# Mutating an antibody Fv against a heavy-metal-associated domain

The target is a heavy-metal-associated domain-containing protein from an Acidobacteriota bacterium.

Target sequence: MNRKPAVITAALLIAVSPAVGEQGKKADPAAPAAATLQLTQCALKVGGMTCSACEENVQKGLLKVDGVKSAKADAKTGEVVVKYDSKKTTPEKIVAAFNQSSTGYRAEVPKPKGQ

Starting Fv, numbered sequentially along each chain: VH: EVQLLQSGAELVRPGALVKLSCKASGFTSSINGIHWVKQRPEQGLEWFGWINLGTDDKIYDPKFQGKASITADTSSNTAYLQLSSLTSEDTAVYYCAGQDDKRFTMDYWGQGTSVTVSS VL: DVLMTQTPLSLPVSLGDQASISCRSSQSLLSPSGNNYLEWYLQKPGQSPKLLIYKASNRHSGVPDRFSGSGSGTDFTLKISRVEAEDLGVYYCFQKFGPFLTFGGGTKLEIK

Here is the predicted structure of the unmutated complex.
Amino acid sequence: MNRKPAVITAALLIAVSPAVGEQGKKADPAAPAAATLQLTQCALKVGGMTCSACEENVQKGLLKVDGVKSAKADAKTGEVVVKYDSKKTTPEKIVAAFNQSSTGYRAEVPKPKGQ
Amino acid sequence: EVQLLQSGAELVRPGALVKLSCKASGFTSSINGIHWVKQRPEQGLEWFGWINLGTDDKIYDPKFQGKASITADTSSNTAYLQLSSLTSEDTAVYYCAGQDDKRFTMDYWGQGTSVTVSS
Amino acid sequence: DVLMTQTPLSLPVSLGDQASISCRSSQSLLSPSGNNYLEWYLQKPGQSPKLLIYKASNRHSGVPDRFSGSGSGTDFTLKISRVEAEDLGVYYCFQKFGPFLTFGGGTKLEIK
């Protein structure tokens, strides 16, 4: 059993056991299951996108919301497709946080058709 | 190329209501919105509203809330501006402008409609 | 509200002169992607406005190369290198940063 500290400039090393008699091969510790970012997608409606700068400003404002990983706004349709970490947030929380921001735009979760 | 043709001059009394039209012709698929711009006599340009032709979404400058109502009829390629409770401050030329669907710039302008409010 | 301030209000020139028009916004017009959403329009006497410049420095189709726009953030300039008679009129800057859009007050380019 052999440990080496995992080091970057912050001196953190993953400890690995050296293998005896093998060139270029060594036993790696089993990597933990990758903490996969679970991205969920939703579509939001944002009105008042009168220009292409509006798309950029809406996207920037959404990206500041905790748990939001991407936002793609389309001013022609008023639709914004958001990818987010569902363990951190929900569409309703995203809208609430965005609408409290200083962007001047308001988002909503679209109503289900046929209500 | 898009052409915007606006309705004729209006002479109206205070308190009246007027409805102006802006008809698009030519390559109308190249526009996705209509802006409305006011110009009082010997004054500058004042943007006050917009409509998204695809979604019917609208924005009004807050100073024009309750004054201006913007609509569109896509079957006739016509946008409309309704002005209500007219006063002398509403005497102006009203322009419609077509928004380019790629750059969102105001590439196409109507000739303007003169509205005169007089007693 | 984004306030747009143009100077000068009137700019008398002789034909062939260079002209320079300033526009200042109360807020930055610089987008996250590095674009400046500032436009310039010309309204010739008796005519509708026409687009000259978009994104601060790009000439619209058919605009002569004697027109140039520059600036970033809050300070912008329209320059005309050799004024011709067809250039006379009122120049407006226009912020397209949104969501409410605003013209500047205008600069009248006129003969001395």
């Amino acid at each position: 059993m052999n440990r080496k500290p995992a080091v970057i400039t912050a001196a953190l090393l993953i400890a690995v056991s050296p293998a005896v008699g093998e060139q270029g091969k060594k036993a790696d510790p089993a990597a933990p299951a990758a903490a996969t970012l679970q991205l969920t997608q939703c579509a939001l409606k944002v009105g008042g996108m009168t220009c292409s700068a509006c798309e950029e400003n809406v996207q920037k404002g959404l990206l500041k919301v905790d748990g939001v990983k991407s936002a793609k706004a389309d001013a022609k349709t008023g639709e914004v497709v958001v990818k987010y970490d569902s363990k951190k947030t929900t569409p309703e929380k995203i809208v609430a946080a965005f609408n409290q921001s200083s962007t001047g735009y308001r988002a909503e979760v679209p109503k289900p058709k046929g209500q | 190329e898009v052409q915007l043709l606006q309705s004729g001059a209006e002479l109206v009394r205070p308190g009246a209501l007027v409805k102006l039209s802006c008809k698009a012709s030519g390559f109308t698929s190249s526009i996705n919105g209509i802006h409305w711009v006011k110009q009082r006599p010997e004054q500058g340009l004042e943007w006050f509203g917009w409509i998204n032709l695809g979604t019917d979404d609208k924005i009004y400058d807050p100073k024009f809330q309750g004054k201006a109502s913007i609509t569109a009829d896509t079957s006739s390629n016509t946008a409309y501006l309704q002005l209500s409770s007219l006063t002398s401050e509403d005497t102006a030329v009203y322009y419609c402008a077509g928004q380019d669907d790629k750059r969102f710039t105001m590439d196409y302008w109507g000739q303007g409609t003169s509205v005169t409010v007089s007693s | 509200d984004v306030l747009m301030t143009q100077t000068p209000l009137s700019l008398p020139v002789s034909l062939g002169d260079q002209a320079s028009i300033s526009c200042r916004s109360s807020q930055s017009l610089l987008s996250p992607s590095g674009n400046n959403y500032l436009e310039w329009y010309l309204q010739k006497p008796g005519q509708s406005p026409k687009l000259l410049i978009y994104k601060a420095s790009n000439r619209h189709s058919g605009v002569p190369d004697r027109f140039s726009g520059s600036g970033s953030g809050t300070d912008f300039t329209l320059k005309i290198s050799r004024v011709e008679a067809e250039d006379l009129g009122v120049y407006y800057c226009f912020q397209k940063f949104g969501p409410f859009l605003t013209f500047g007050g205008g600069t009248k380019l006129e003969i001395k």

Nothing here is measured in a lab: every structure and every effect on binding is a computed prediction.

## VH D57->L

With VH D57->L, the design falls far below the starting Fv in predicted binding. The CDR-H2 aspartate rests against target G47 and hydrogen-bonds to the backbone of target G48. Leucine cannot make that bond, a plausible cause, though the mutant's pose is too uncertain to interpret.

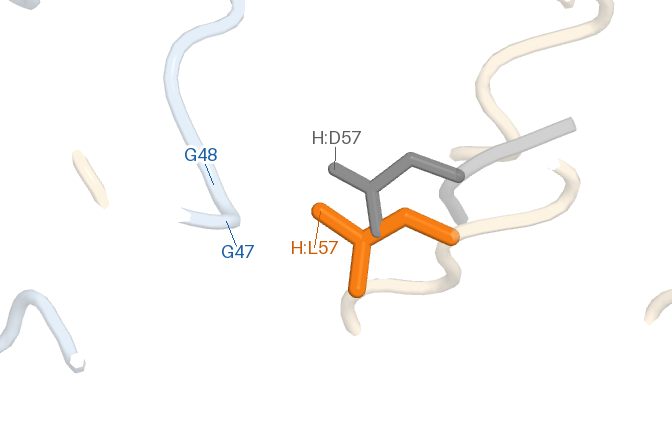
VH D57->L beside target G47 and G48, with the old side chain gray, the new one orange and target residues blue. Only one of the repeated predictions is pictured each time, with dashes for its possible hydrogen bonds; only those that persist from model to model count as bonds in the text.

## VH Q99->H / VL F97->L

The VH Q99->H / VL F97->L variant is predicted to enhance affinity and becomes the parent. In CDR-L3, VL L97 gives up the phenylalanine's packing against target N57, keeps the backbone hydrogen bond to it and adds another to target Y105. In CDR-H3, VH Q99 only grazes target T50, and histidine makes no lasting contact. Either mutation could be responsible.

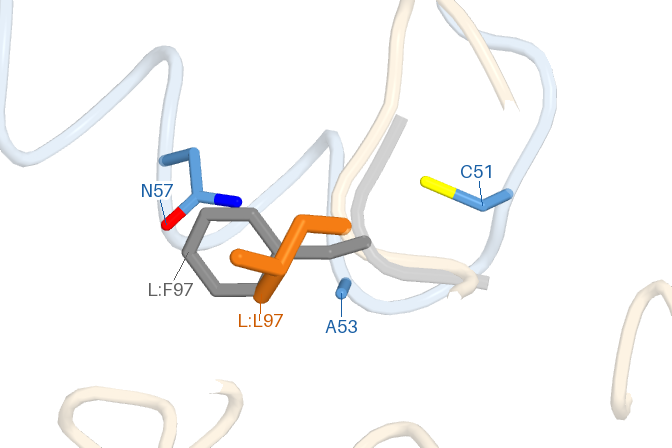
VL F97->L with target C51, A53 and N57.

## VH N32->S / K58->Y / I59->V / R103->S

For VH N32->S / K58->Y / I59->V / R103->S, predicted binding is lower, so the parent stays. VH S32 still meets target K76, VH 58 stays off the target, and VH 103 still brushes target S52. VH V59 keeps the isoleucine's contact with target G48 and adds target T50. These small shifts don't explain the drop.

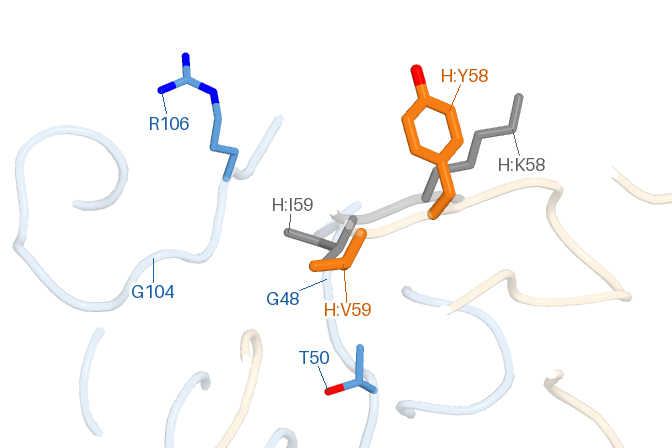
VH I59->V and K58->Y with target G48, T50, G104 and R106.

## VL K96->A

VL K96->A produces much tighter predicted binding and is carried forward. The CDR-L3 lysine presses against target C51, whereas alanine only skims target C51 and A53. Nearby, VH I59 shifts from target G48 to G104. A long, charged side chain is probably costly to bury beside the cysteine, so trimming it may let the surfaces settle together.

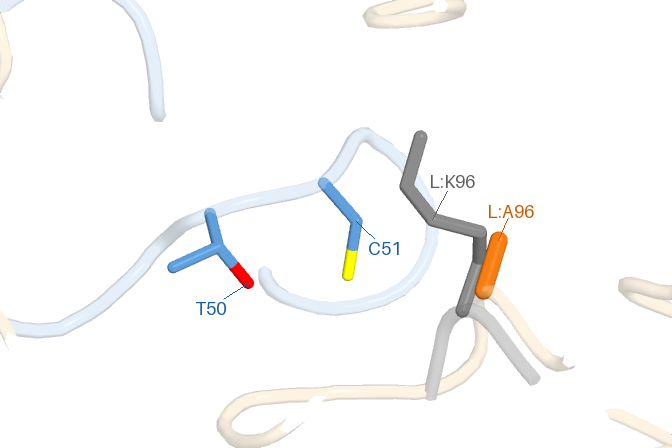
VL K96->A next to target T50 and C51.

## VL G98->Y

Carrying VL G98->Y, the Fv badly underperforms the parent in modelled binding, and the mutation is dropped. The glycine lies lightly against target T50, C51, C54, N57 and Y105, while tyrosine finds no stable contact. This stretch of CDR-L3 may lack room for a ring, or may need glycine's flexibility.

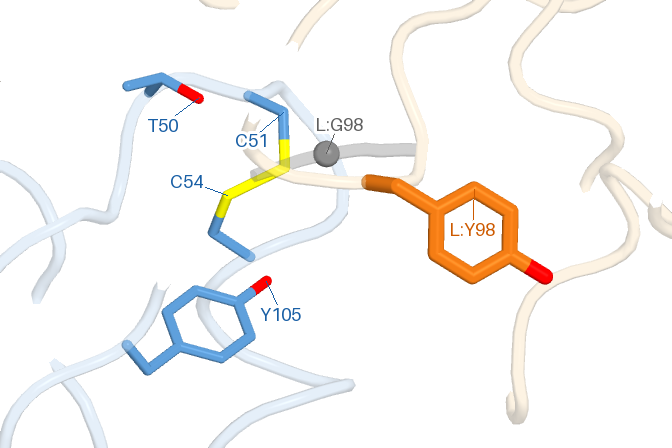
VL G98->Y with target T50, C51, C54 and Y105.

## VH N52->S / D101->A / F104->L / VL Y37->S

The VH N52->S / D101->A / F104->L / VL Y37->S variant sharply reduces predicted affinity and is set aside. VH 52 loses its hydrogen bond to the target K76 backbone, and VH 101 loses its salt bridge to that lysine. VH L104 still touches target C51 and S52 but no longer T50 or A75, and VL 37 loses its hydrogen bond to target E56. Every side chain shrinks, and the losses may add up.

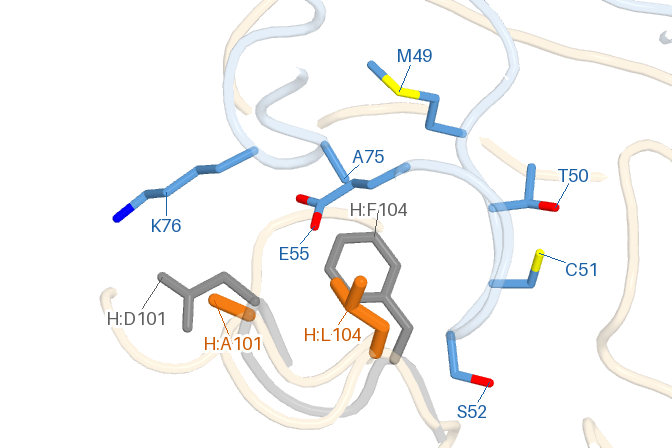
VH F104->L and D101->A around target T50, C51, S52, A75 and K76.

## VH N52->V / VL L97->I

For VH N52->V / VL L97->I, computed binding is far lower, leaving the parent unchanged. Valine has no polar group to preserve VH N52's bond to the target K76 backbone. VL I97 also loses the leucine's backbone bond to target N57. Either loss could matter.

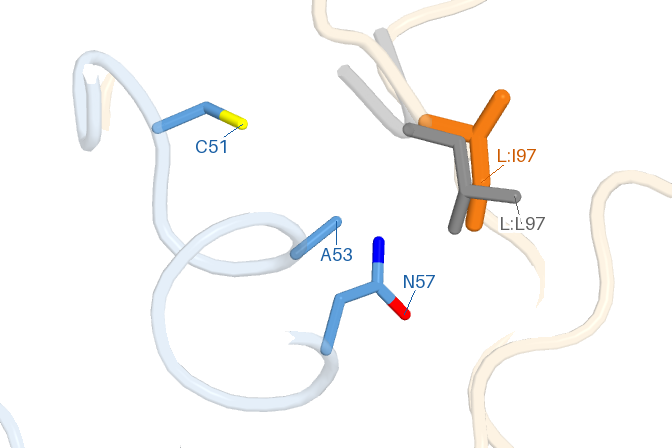
VL L97->I near target C51, A53 and N57.

## VH N32->S

VH N32->S leaves predicted binding essentially unaltered and is not kept. The CDR-H1 asparagine leans on target K76 and serine does not, so that contact seems to add little. The earlier decline involving this mutation more likely came from its companions or their combination.

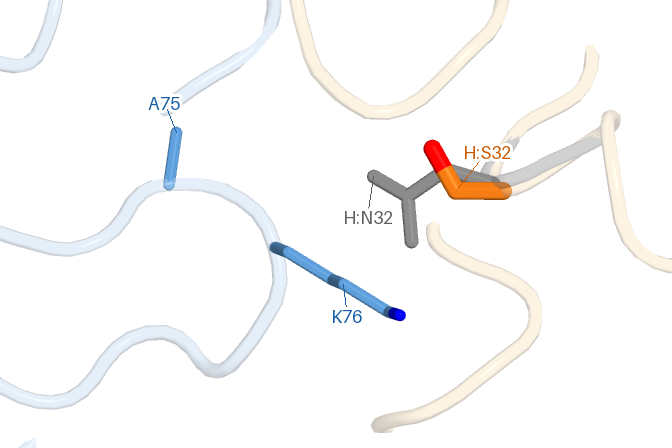
VH N32->S beside target A75 and K76.

## VH T55->K

With VH T55->K, the design trails the parent by a wide margin in predicted binding and is discarded. Lysine keeps the threonine's packing against target T77 and even adds a hydrogen bond to its backbone, while VH I59 loses target G104. The contacts don't readily explain so large a drop, but repulsion from target K45 and K76 is one possibility.

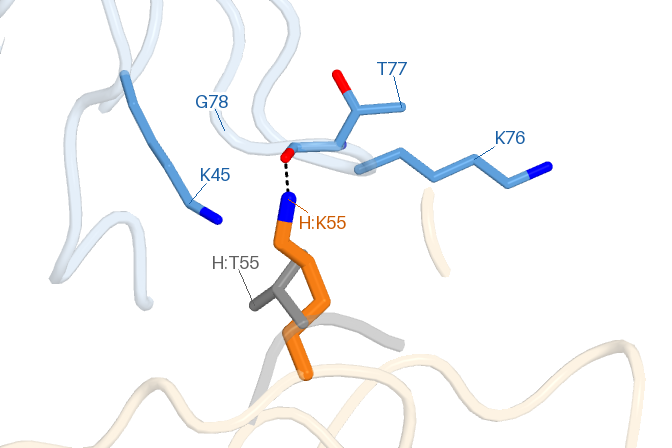
VH T55->K with target K45, K76, T77 and G78.

## VH W50->V / VL Y37->W / P99->H / L101->H

The VH W50->V / VL Y37->W / P99->H / L101->H variant is expected to reduce affinity greatly, and the parent stands. VH W50 spans target G48, M49 and T50, but valine reaches only T50. VL H99 trades proline's backbone bond to target T50 for bonds to the backbones of target G48 and G104. VL W37 still bonds to target E56, and VL 101 remains peripheral. Losing the broad VH tryptophan ring may contribute, though it is not tested alone.

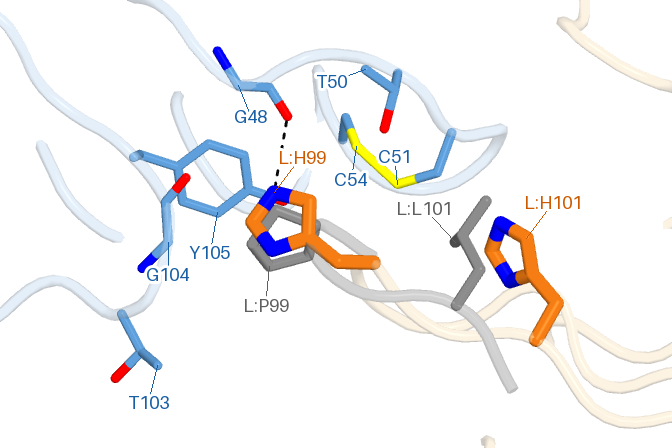
VL P99->H and L101->H with target G48, T50, C51, G104 and Y105.

## VH N32->F / G54->N / H99->Q / F104->Y

For VH N32->F / G54->N / H99->Q / F104->Y, predicted binding is higher, making this the new parent. VH F32 extends the contact with target K76 to A75. VH N54 hydrogen-bonds to the target K76 backbone, where glycine had no firm contact, and the restored VH Q99 bonds to the target T50 backbone. VH Y104 keeps an aromatic ring against target C51, S52 and A75, and its hydroxyl can now bond to target E55. Any of these additions could help.

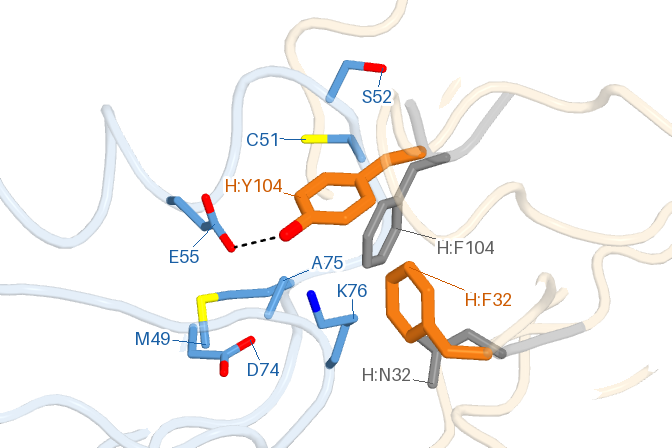
VH F104->Y and N32->F with target C51, S52, E55, A75 and K76.

## VH F32->L / VL S31->H

VH F32->L / VL S31->H produces weaker predicted binding and is not adopted. VH L32 still covers target A75 and K76. In CDR-L1, VL H31 bonds to target N57 in place of the serine's partner, target E56, and VL S33 loses its backbone bond to that glutamate. The larger histidine may disturb this polar cluster, although the leucine could share the blame.

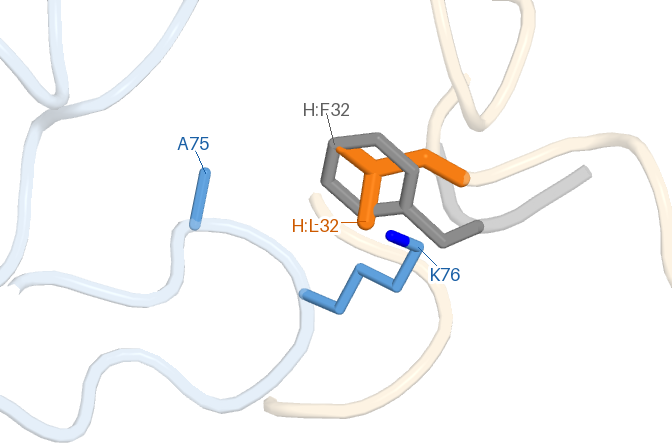
VH F32->L against target A75 and K76.

## VH N52->Y / D57->N

Bearing VH N52->Y / D57->N, the Fv falls well short of the parent in modelled binding, so the parent stays. VH Y52 packs against target K76 but forfeits the asparagine's bonds to the backbones of target A75 and K76, and VH N54 loses its bond too. VH N57 keeps the aspartate's bond to target G48 and adds one to target A75. The bulky tyrosine may be disrupting CDR-H2, but the lost charge could also matter.

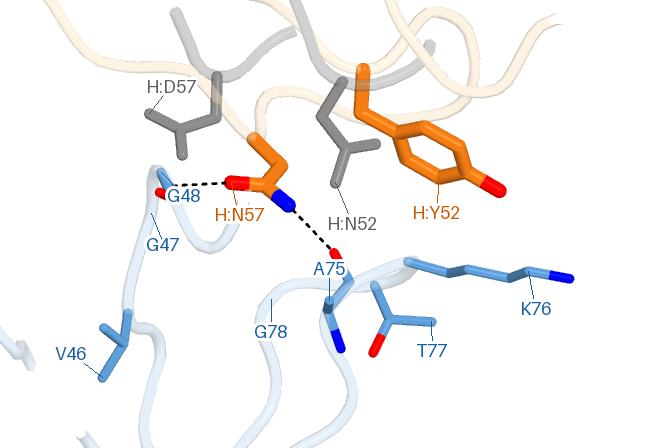
VH D57->N and N52->Y with target G47, G48, A75 and K76.

## VL L97->I

The VL L97->I variant is roughly affinity-neutral in the prediction and is not carried forward. This time isoleucine preserves the backbone bond to target N57, and it also packs against target A53. Although the parent has since changed, this points to VH N52->V as the likelier problem in the earlier pairing.

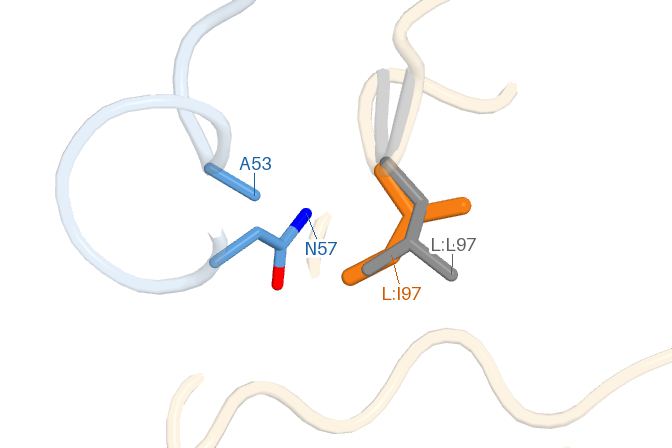
VL L97->I beside target A53 and N57.

## VH T55->L / D57->N / VL P32->Y / L101->Y

For VH T55->L / D57->N / VL P32->Y / L101->Y, predicted binding is much lower, and the mutations are dropped. VH L55 leaves target T77, VH N57 loses hold of target G47 and G48, and the unmutated VH N52 loses its bonds to target A75 and K76. VL Y32 covers target E56 and K60 as proline does, and VL Y101 gains a hydrogen bond to target T50. The loosened CDR-H2 is the likeliest cause.

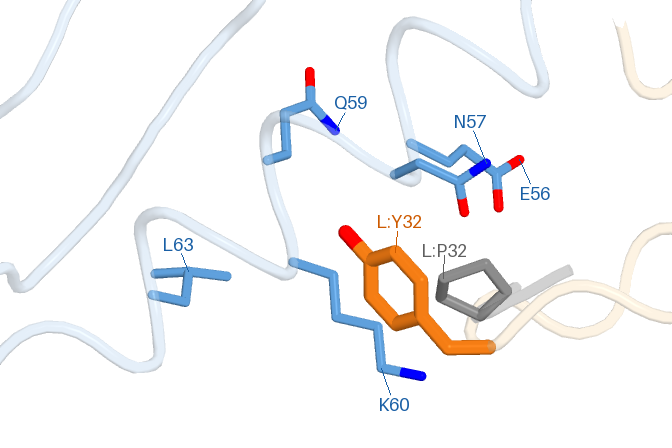
VL P32->Y with target E56, N57 and K60.

## What this target wants

The best design carries VH N32->F / G54->N / F104->Y and VL K96->A / F97->L. Its modelled interface is confident, and its predicted binding is far better than the starting Fv's.

Final sequence: VH: EVQLLQSGAELVRPGALVKLSCKASGFTSSIFGIHWVKQRPEQGLEWFGWINLNTDDKIYDPKFQGKASITADTSSNTAYLQLSSLTSEDTAVYYCAGQDDKRYTMDYWGQGTSVTVSS VL: DVLMTQTPLSLPVSLGDQASISCRSSQSLLSPSGNNYLEWYLQKPGQSPKLLIYKASNRHSGVPDRFSGSGSGTDFTLKISRVEAEDLGVYYCFQALGPFLTFGGGTKLEIK

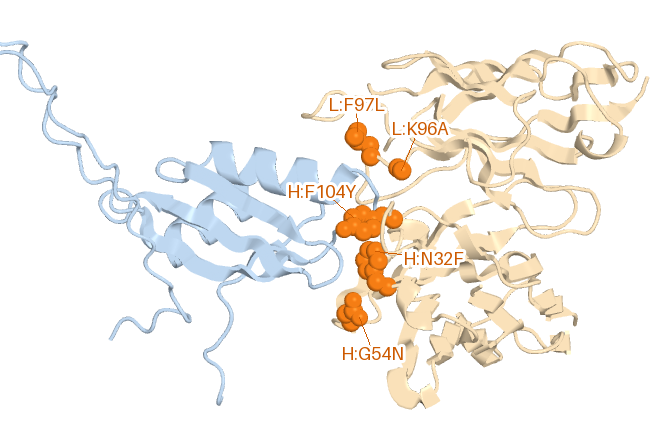
The final complex, with the target pale blue, the Fv pale orange and side chains that differ from the start as orange spheres.

Along the target's exposed loops, the predictions favor short polar side chains that bond to backbone: VH N52 and N54 at target A75 and K76, and VH D57 at target G48. Every design that replaces VH N52, T55 or D57 fares far worse, with VH T55->K and D57->L each doing so alone.

The favored design surrounds these bonds with aromatic rings: VH W50 on target M49 and T50, VH F32 on target A75 and K76, and VH Y104 reaching from target C51 to E55. VL S31, S33 and Y37 supply hydrogen bonds to target E56. Support for these positions comes from combined mutations and modelled contacts, so it is less direct.

Near target C51, the predictions favor a compact CDR-L3, with alanine at VL 96, glycine at VL 98 and either leucine or isoleucine at VL 97. VL L97 and P99 use their backbones to bond to target N57 and T50. The models argue against lysine at VL 96 or VH 55, tyrosine at VL 98, and hydrophobic replacements for the polar residues of CDR-H2.